How can a binder grip a helical surface where small and greasy side chains lie among charged ones? This site mixes alanine, glycine and leucine with arginine and glutamate, so a partner has to cover nonpolar surface without stranding a charge. The target is an Asp23/Gls24 family protein from Gordonia, possibly a single domain of it, and the binder is a nanobody. All structures and effects on binding are computed, and none has been tested experimentally.

Target: MTGLGGPDPLGELAEGIARAALAVPGVAALSGGAFGAVATSLPGRRVVGVALRETSGEVAFVGELGYDLRAVAERVRASAEELAGRPIDVVVADLQAPGDRTVGEHTESDER

Starting nanobody: EVQLVESGGGLVQAGGSLRLSCVASGIGASTNFMAWYRQPPGNERDWVATIIRSYKDYADSVKGRFTVSRDNAKNTLYLQMNSLEPEDTATYYCWDILKDIWGQGTLVTVSS

The two are predicted to dock like this:
């Protein structure tokens, strides 16, 4: 019995989780984490940012500044857990400035 | 091969309502892992709503006005759109998250 169907259920699932996570506003990209450890290796390709085990999994992503990143992470977790049918740990592995602004820009001298 | 076909779009005045349908057909068709996107004229596709099993999530701009649902007997996904605003004008697409398959879209025009 497969809840997902298809000949590569792990790959289909990992890619689906990646797509679902990227759909959440405030997710700029997926990330393998500090050491590149969060990934699913498949024949001929690698799904960065999604790691799946039999009873658990992980998703790591680059959060966009300006969003409530706790809320973003919870949306990612909820989507991924429903897809995977197992607990998913979610990590905000890095941050990205909104639009073209850099994090170090001095906008507070006073600020708009 | 799974195919998705949206329908129910049209012209509506601000404050009005529409219900969009997305019929999934073909071997392996399912509406368990789906999302709605929209593409306003001259812009990129924006996420609208996700439905994964019983989990539902909505973009902030539509929360409280739009409701996603499904009818499993008909392999049909619905998007009920209430209190429509001119900013909701777009081509609306359904998306099968796991199979990465998109419908061809249905146009919604909201006049002020």
């Amino acid at each position: 019995m497969t809840g997902l169907g298809g000949p590569d259920p792990l790959g289909e699932l990992a890619e689906g989780i990646a797509r679902a996570a990227l759909a959440v506003p405030g997710v700029a990209a997926l990330s393998g984490g500090a050491f590149g450890a969060v990934a699913t290796s498949l024949p001929g390709r690698r799904v960065v940012g999604v790691a799946l085990r039999e009873t658990s999994g992980e998703v790591a992503f680059v959060g966009e500044l300006g969003y409530d990143l706790r809320a973003v992470a919870e949306r990612v977790r909820a989507s991924a857990e429903e897809l995977a049918g197992r607990p998913i740990d979610v990590v905000v592995a890095d941050l990205q400035a909104p639009g073209d602004r850099t994090v170090g820009e001095h906008t507070e001298s006073d600020e708009r | 091969e799974v195919q998705l076909v949206e329908s129910g779009g049209g012209l509506v005045q601000a404050g009005g309502s529409l219900r969009l349908s997305c019929v999934a057909s073909g071997i392996g068709a399912s509406t368990n892992f789906m999302a709605w996107y929209r593409q306003p004229p001259g812009n990129e596709r924006d996420w609208v709503a996700t439905i994964i099993r019983s989990y539902k999530d909505y973009a902030d701009s539509v929360k409280g006005r739009f409701t996603v649902s499904r009818d499993n007997a008909k392999n049909t996904l619905y998007l009920q759109m209430n209190s429509l605003e001119p900013e909701d004008t777009a081509t609306y697409y359904c998306w099968d998250i796991l199979k990465d398959i998109w419908g061809q879209g249905t146009l919604v025009t909201v006049s002020s």

Numbering runs sequentially along each chain, without an antibody scheme. At the start, the nanobody's CDR2 loop lies against target R75, A78, S79, E82 and L83, while CDR3 reaches across to target R19. Each variant is made from, and compared with, the best design so far, called the incumbent. Mutations are always in the binder.

## Charge at 57

What does D57R do in CDR2? Computed binding goes down sharply. Binder D57 packs against target R75 and forms a salt bridge with it, whereas the variant has no reliable docking position. Replacing that attraction with a second positive charge is the likely cause.

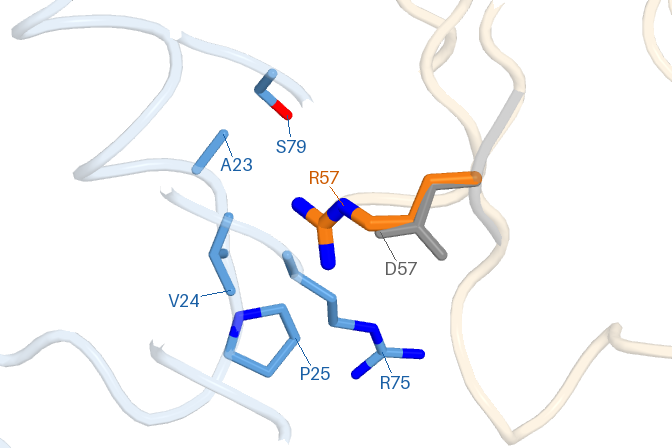
D57R on the earlier pose near target R75, with the old side chain gray, the new one orange and target residues blue. Throughout, dashed lines are the polar contacts of just the one model drawn; the description keeps to bonds found in a majority of the models.

## Side chain at 98

How does L98M fare in CDR3? It is predicted to bind more tightly and becomes the incumbent. Methionine keeps the leucine's contact with target L83 and its backbone hydrogen bond to R19, but touches L13 in place of L4. An unbranched, flexible chain may fit this nonpolar patch better.

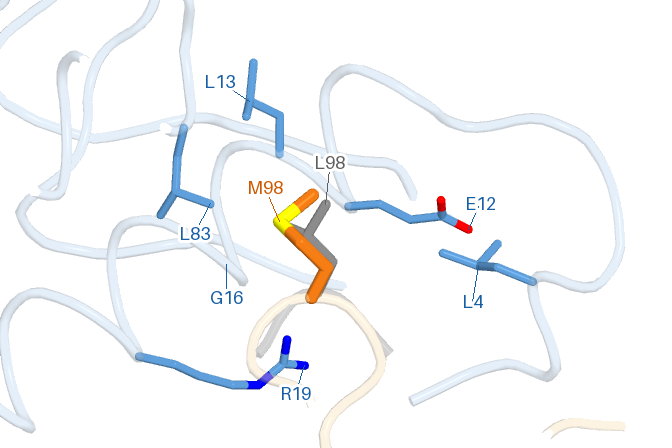
L98M among target L4, L13, G16, R19 and L83.

## A polar swap in CDR1

Does S30N matter? Computed binding is about the same, and the mutation is not kept. Neither serine nor asparagine makes a lasting contact with the target.

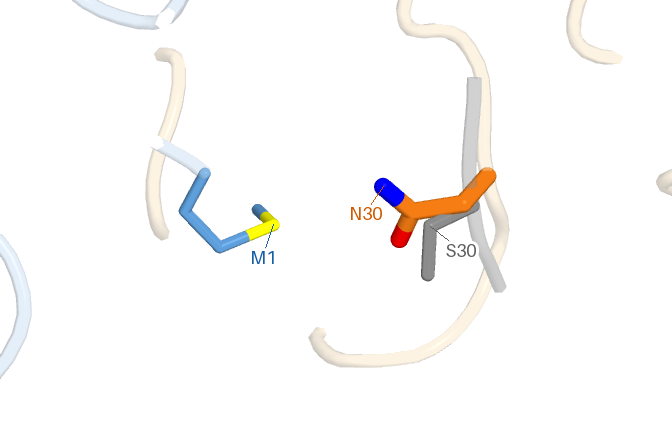
S30N with target M1.

## Positions 58 and 100

What follows from Y58N+D100R? The variant is predicted to bind more weakly. Binder N58 retains the backbone hydrogen bond to target R75, but R100 puts a positive charge beside target R19, where aspartate made a salt bridge. Binder I97 leaves target A20, and W47 gains A23. Repulsion is plausible, though neither mutation is tested alone.

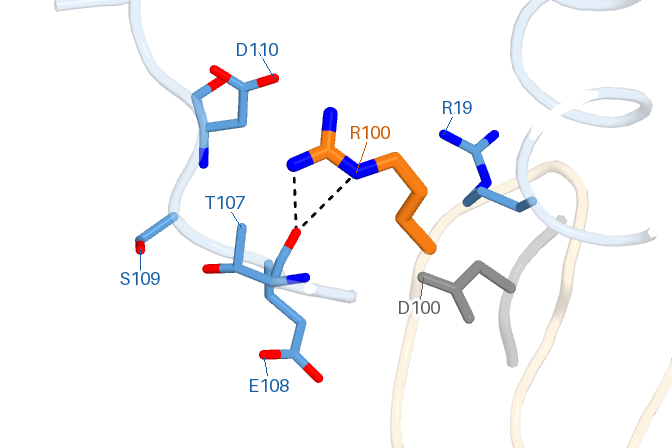
D100R beside target R19 and the T107 to D110 stretch.

## Positions 31 and 53

And T31V+R53G? Computed binding goes up, and both mutations enter the incumbent. Position 31 has no stable contact either way. Binder R53's hydrogen bond to the backbone of target E82 disappears, but neighboring S54 now hydrogen-bonds to E82, and D100 loses its salt bridge to target R19. Glycine may let CDR2 settle differently, although the credit belongs to the pair.

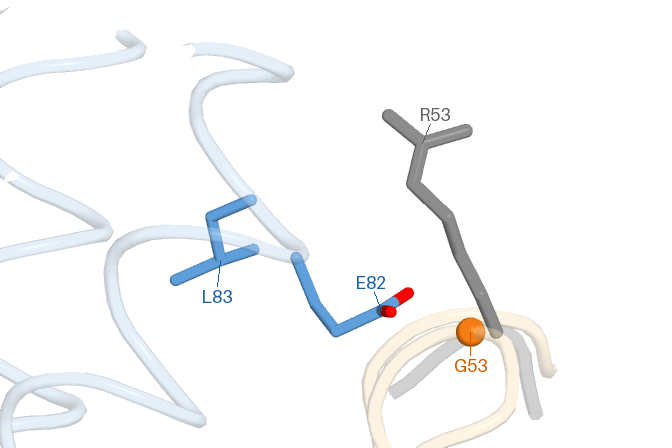
R53G near target E82 and L83.

## An acid at 58

What about Y58E? Predicted binding weakens. The tyrosine's backbone hydrogen bond to target R75 is lost, as is the packing of binder Y55 on target S79 and of D57 on R75. Glutamate finds no salt bridge, and the tyrosine may have been holding this stretch in place.

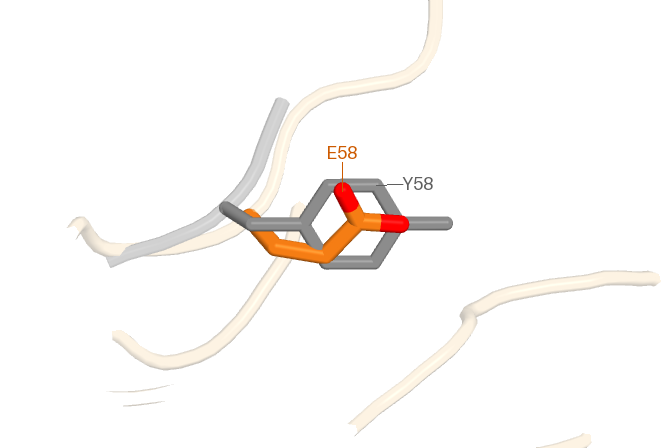
Y58E, with no target residue close enough to draw.

## Length at 57

How does the conservative D57E compare? It is predicted to bind more weakly. Glutamate preserves the packing and salt bridge with target R75, but binder Y58 loses its backbone hydrogen bond to that arginine. The extra methylene probably disturbs the spacing.

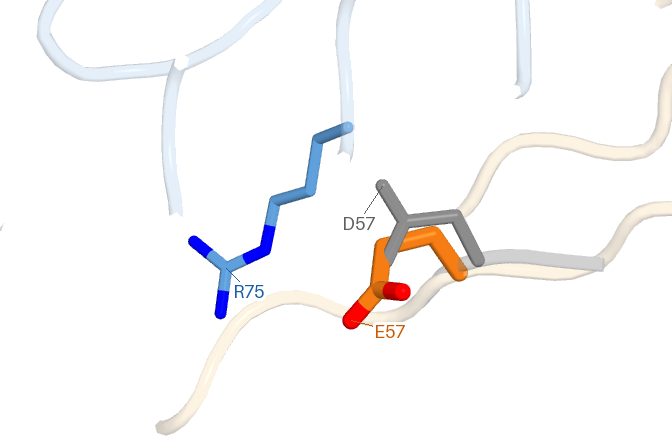
D57E beside target R75.

## Positions 53 and 98

What happens with G53R+M98L, which restores two starting residues? Computed binding goes down. Binder R53 regains the backbone of target E82, S54 loses its hold on E82, and L98 lacks methionine's contact with target L13. This fits the earlier gains without separating their contributions.

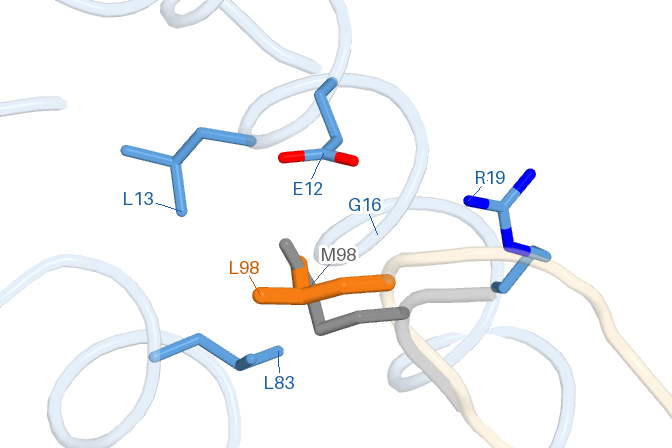
M98L among target L13, G16, R19 and L83.

## Positions 52 and 57

Where does I52L+D57A lead? To far weaker predicted binding, in a shifted pose. Binder I52 sat against target S79, E82 and L83, while leucine only grazes A20, V24 and S79. Binder A57 meets target P25 and cannot form the R75 salt bridge, and S54 lets go of E82. Either mutation could drive the shift.

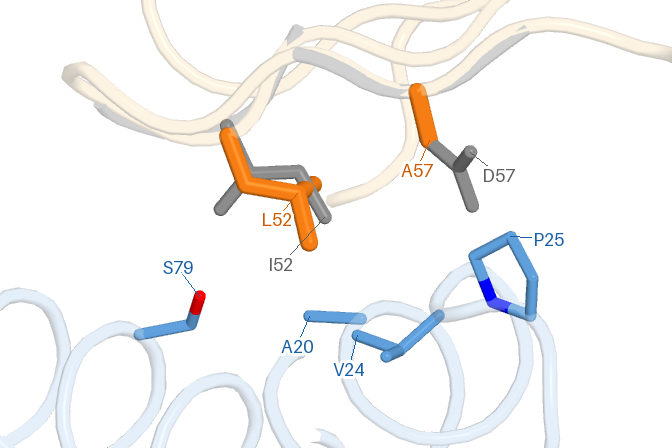
I52L+D57A near target A20, V24, P25 and S79, with the old binder laid onto the new pose.

## Charge at 55

What does Y55R do so near target E82? Computed binding falls steeply. Tyrosine covers target A78, S79 and E82, but arginine keeps only A78 and makes no salt bridge. The hydrogen bonds from binder S54 and Y58 also vanish, suggesting that nonpolar packing here supports the neighbors.

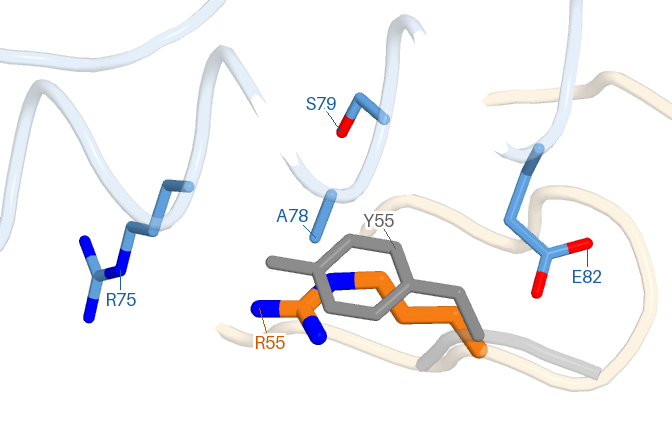
Y55R with target R75, A78, S79 and E82.

## Branching at 58

How does Y58V behave? This variant is predicted to bind more weakly. Like glutamate, valine gives up the backbone hydrogen bond to target R75. A side chain can evidently matter even where the contact comes from the backbone, perhaps by setting its position.

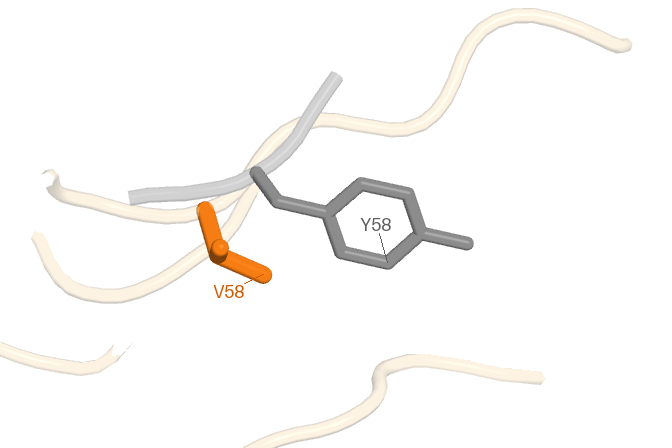
Y58V, with no target residue within drawing range.

## Positions 57 and 98

What comes of D57Q+M98L? Computed binding goes down a long way, and no dependable pose emerges. Glutamine removes the charge paired with target R75, and leucine replaces the methionine that reached L13. Earlier designs dock with L98, which makes D57Q the likelier cause.

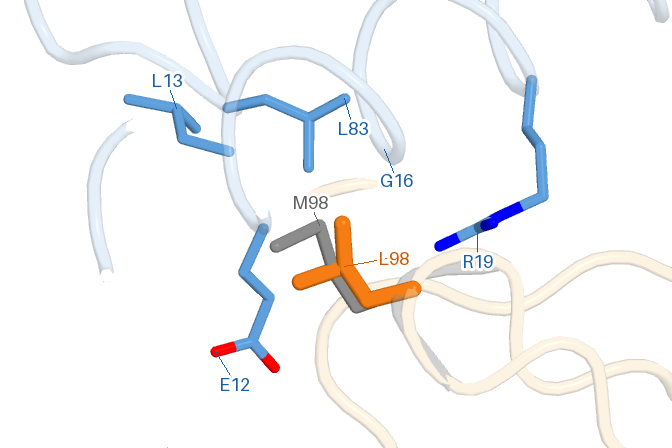
M98L on the earlier pose, near target L13, G16, R19 and L83.

## Size at 33

What is the effect of F33A in CDR1? The variant is predicted to bind more tightly and takes over as incumbent. Phenylalanine rested on target L83, which alanine hardly reaches. The contacts do not explain the gain, though removing the ring might ease crowding.

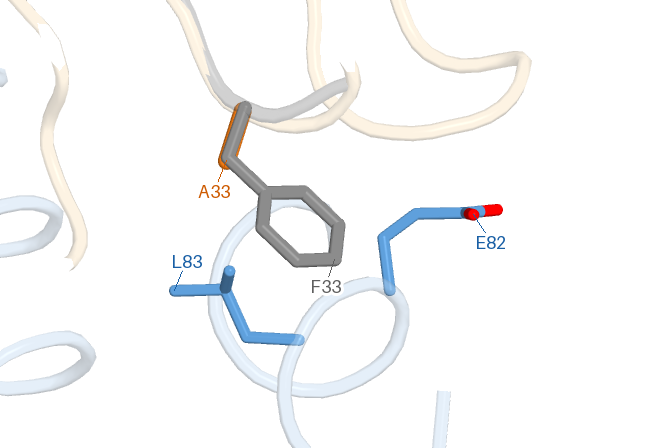
F33A near target E82 and L83.

## Length at 100

How does D100E turn out? Computed binding goes down. Glutamate adds a salt bridge to the aspartate's packing on target R19, and binder I97 gains target G16, but D57 stops packing on R75. The new ion pair may not repay that loss across the interface.

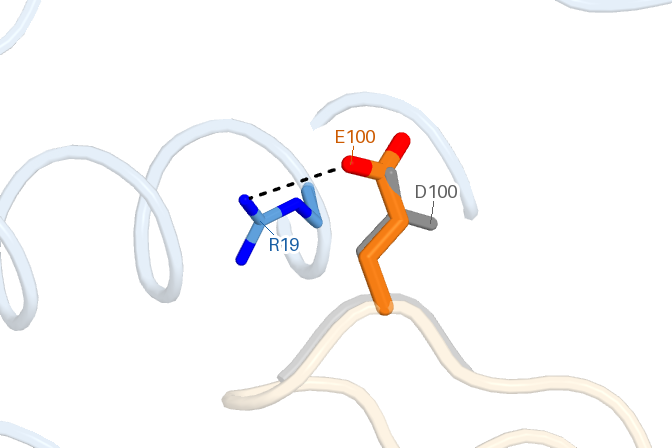
D100E beside target R19.

## Aromatics in CDR2

What does Y55F+D57Y bring? Much weaker predicted binding, and the pose moves. Binder Y57 touches target V24, P25 and R75 and hydrogen-bonds to S79, but the salt bridge and Y58's backbone bond are gone. Of the old contacts at 55, phenylalanine keeps only target A78. The missing hydroxyl cannot be judged separately.

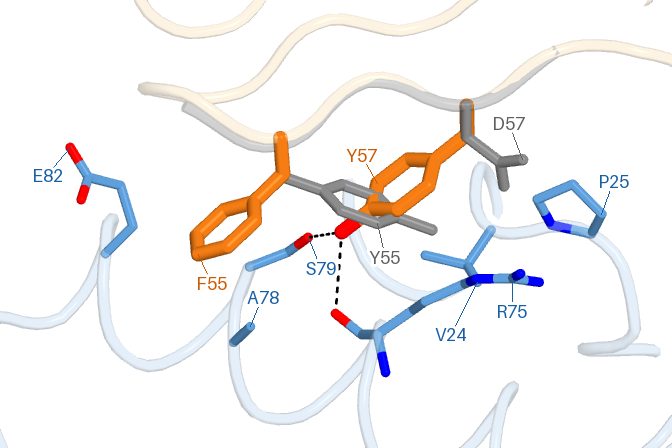
Y55F+D57Y near target P25, R75, A78 and S79, with the old binder laid onto the new pose.

## Positions 57 and 58

And D57G+Y58F? The pair is predicted to bind more weakly. Binder G57 loses hold of target R75, and Y55 slips off S79. However, F58 keeps the backbone hydrogen bond and framework D60 forms a salt bridge with R75, which may explain why the drop is smaller than in other variants lacking an acid at 57.

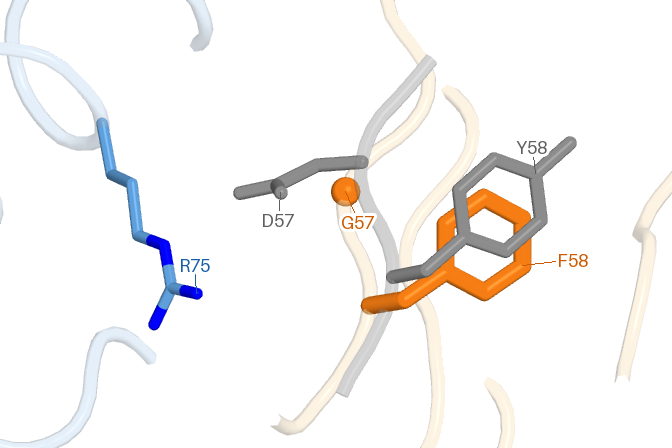
D57G+Y58F beside target R75.

## An aliphatic at 55

What changes with Y55L? Computed binding stays roughly level, so the incumbent keeps tyrosine. Leucine covers the same target A78, S79 and E82, and binder W47 gains contact with R75. Nonpolar coverage seems to count for more here than an aromatic ring.

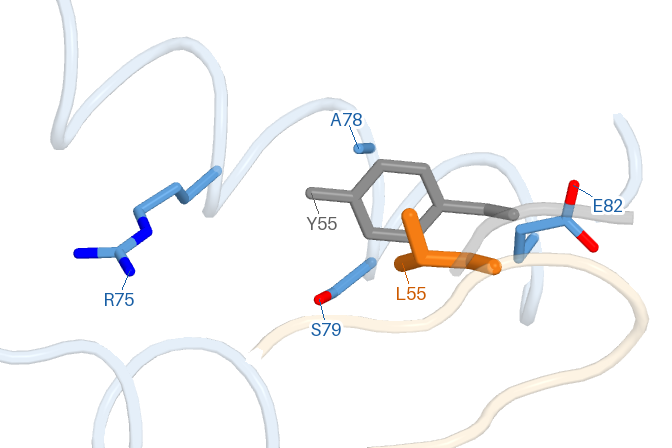
Y55L with target R75, A78, S79 and E82.

## Charges at 52 and 97

What results from I52R+I97D? Computed binding drops heavily, and the model cannot place the binder with confidence. The isoleucines lay against target S79, E82 and L83, and against A20, respectively. Burying charges there is probably costly, but the blame cannot be divided.

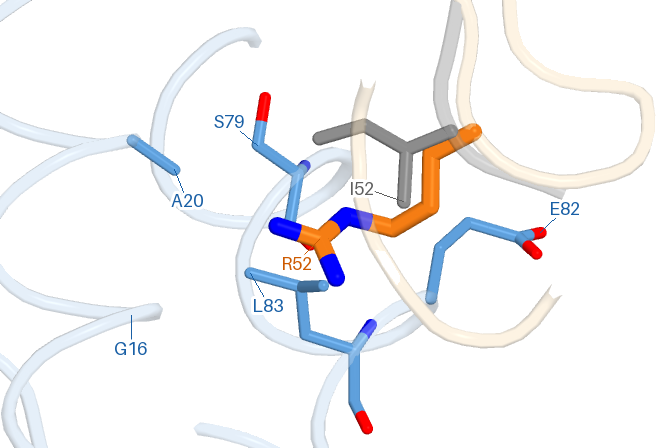
I52R on the earlier pose, near target A20, S79, E82 and L83.

## What this target wants

The best design carries T31V+F33A+R53G+L98M. It is predicted to bind far more tightly than the start, with a confidently modeled interface.

Final nanobody: EVQLVESGGGLVQAGGSLRLSCVASGIGASVNAMAWYRQPPGNERDWVATIIGSYKDYADSVKGRFTVSRDNAKNTLYLQMNSLEPEDTATYYCWDIMKDIWGQGTLVTVSS

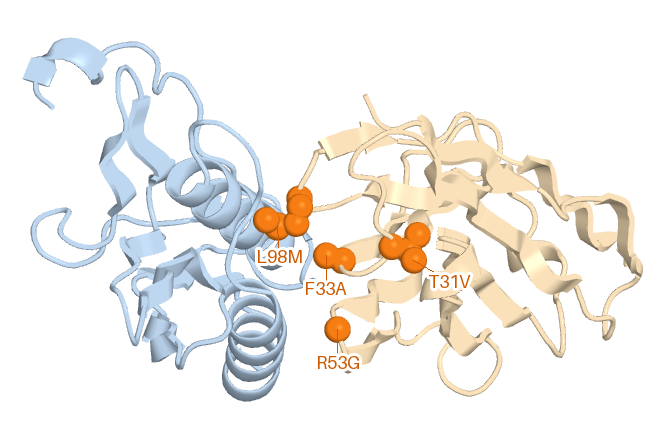
The final complex, with the target pale blue, the binder pale orange and side chains that differ from the start as orange spheres.

In CDR2, the predictions favor aspartate at 57 against target R75, with Y58 adding a backbone hydrogen bond. They favor nonpolar cover for target A78 through L83, supplied by binder I52 and by tyrosine or leucine at 55. Glycine at 53, introduced with V31, accompanies hydrogen bonding from binder S54 to target E82. Alanine is preferred to phenylalanine at 33.

In CDR3, they favor methionine at 98 against target L13, G16 and L83. Binder W95, D100 and the backbones of 97 and 98 surround target R19, and I97 covers A20. Framework W47 rests on target P25, though neither tryptophan is varied.

The models argue against positive charges facing the target's arginines, charges at the packing positions, and lengthening either aspartate at 57 or 100. An added salt bridge does not by itself raise computed binding, so each mutation is best judged by what happens to the rest of the interface.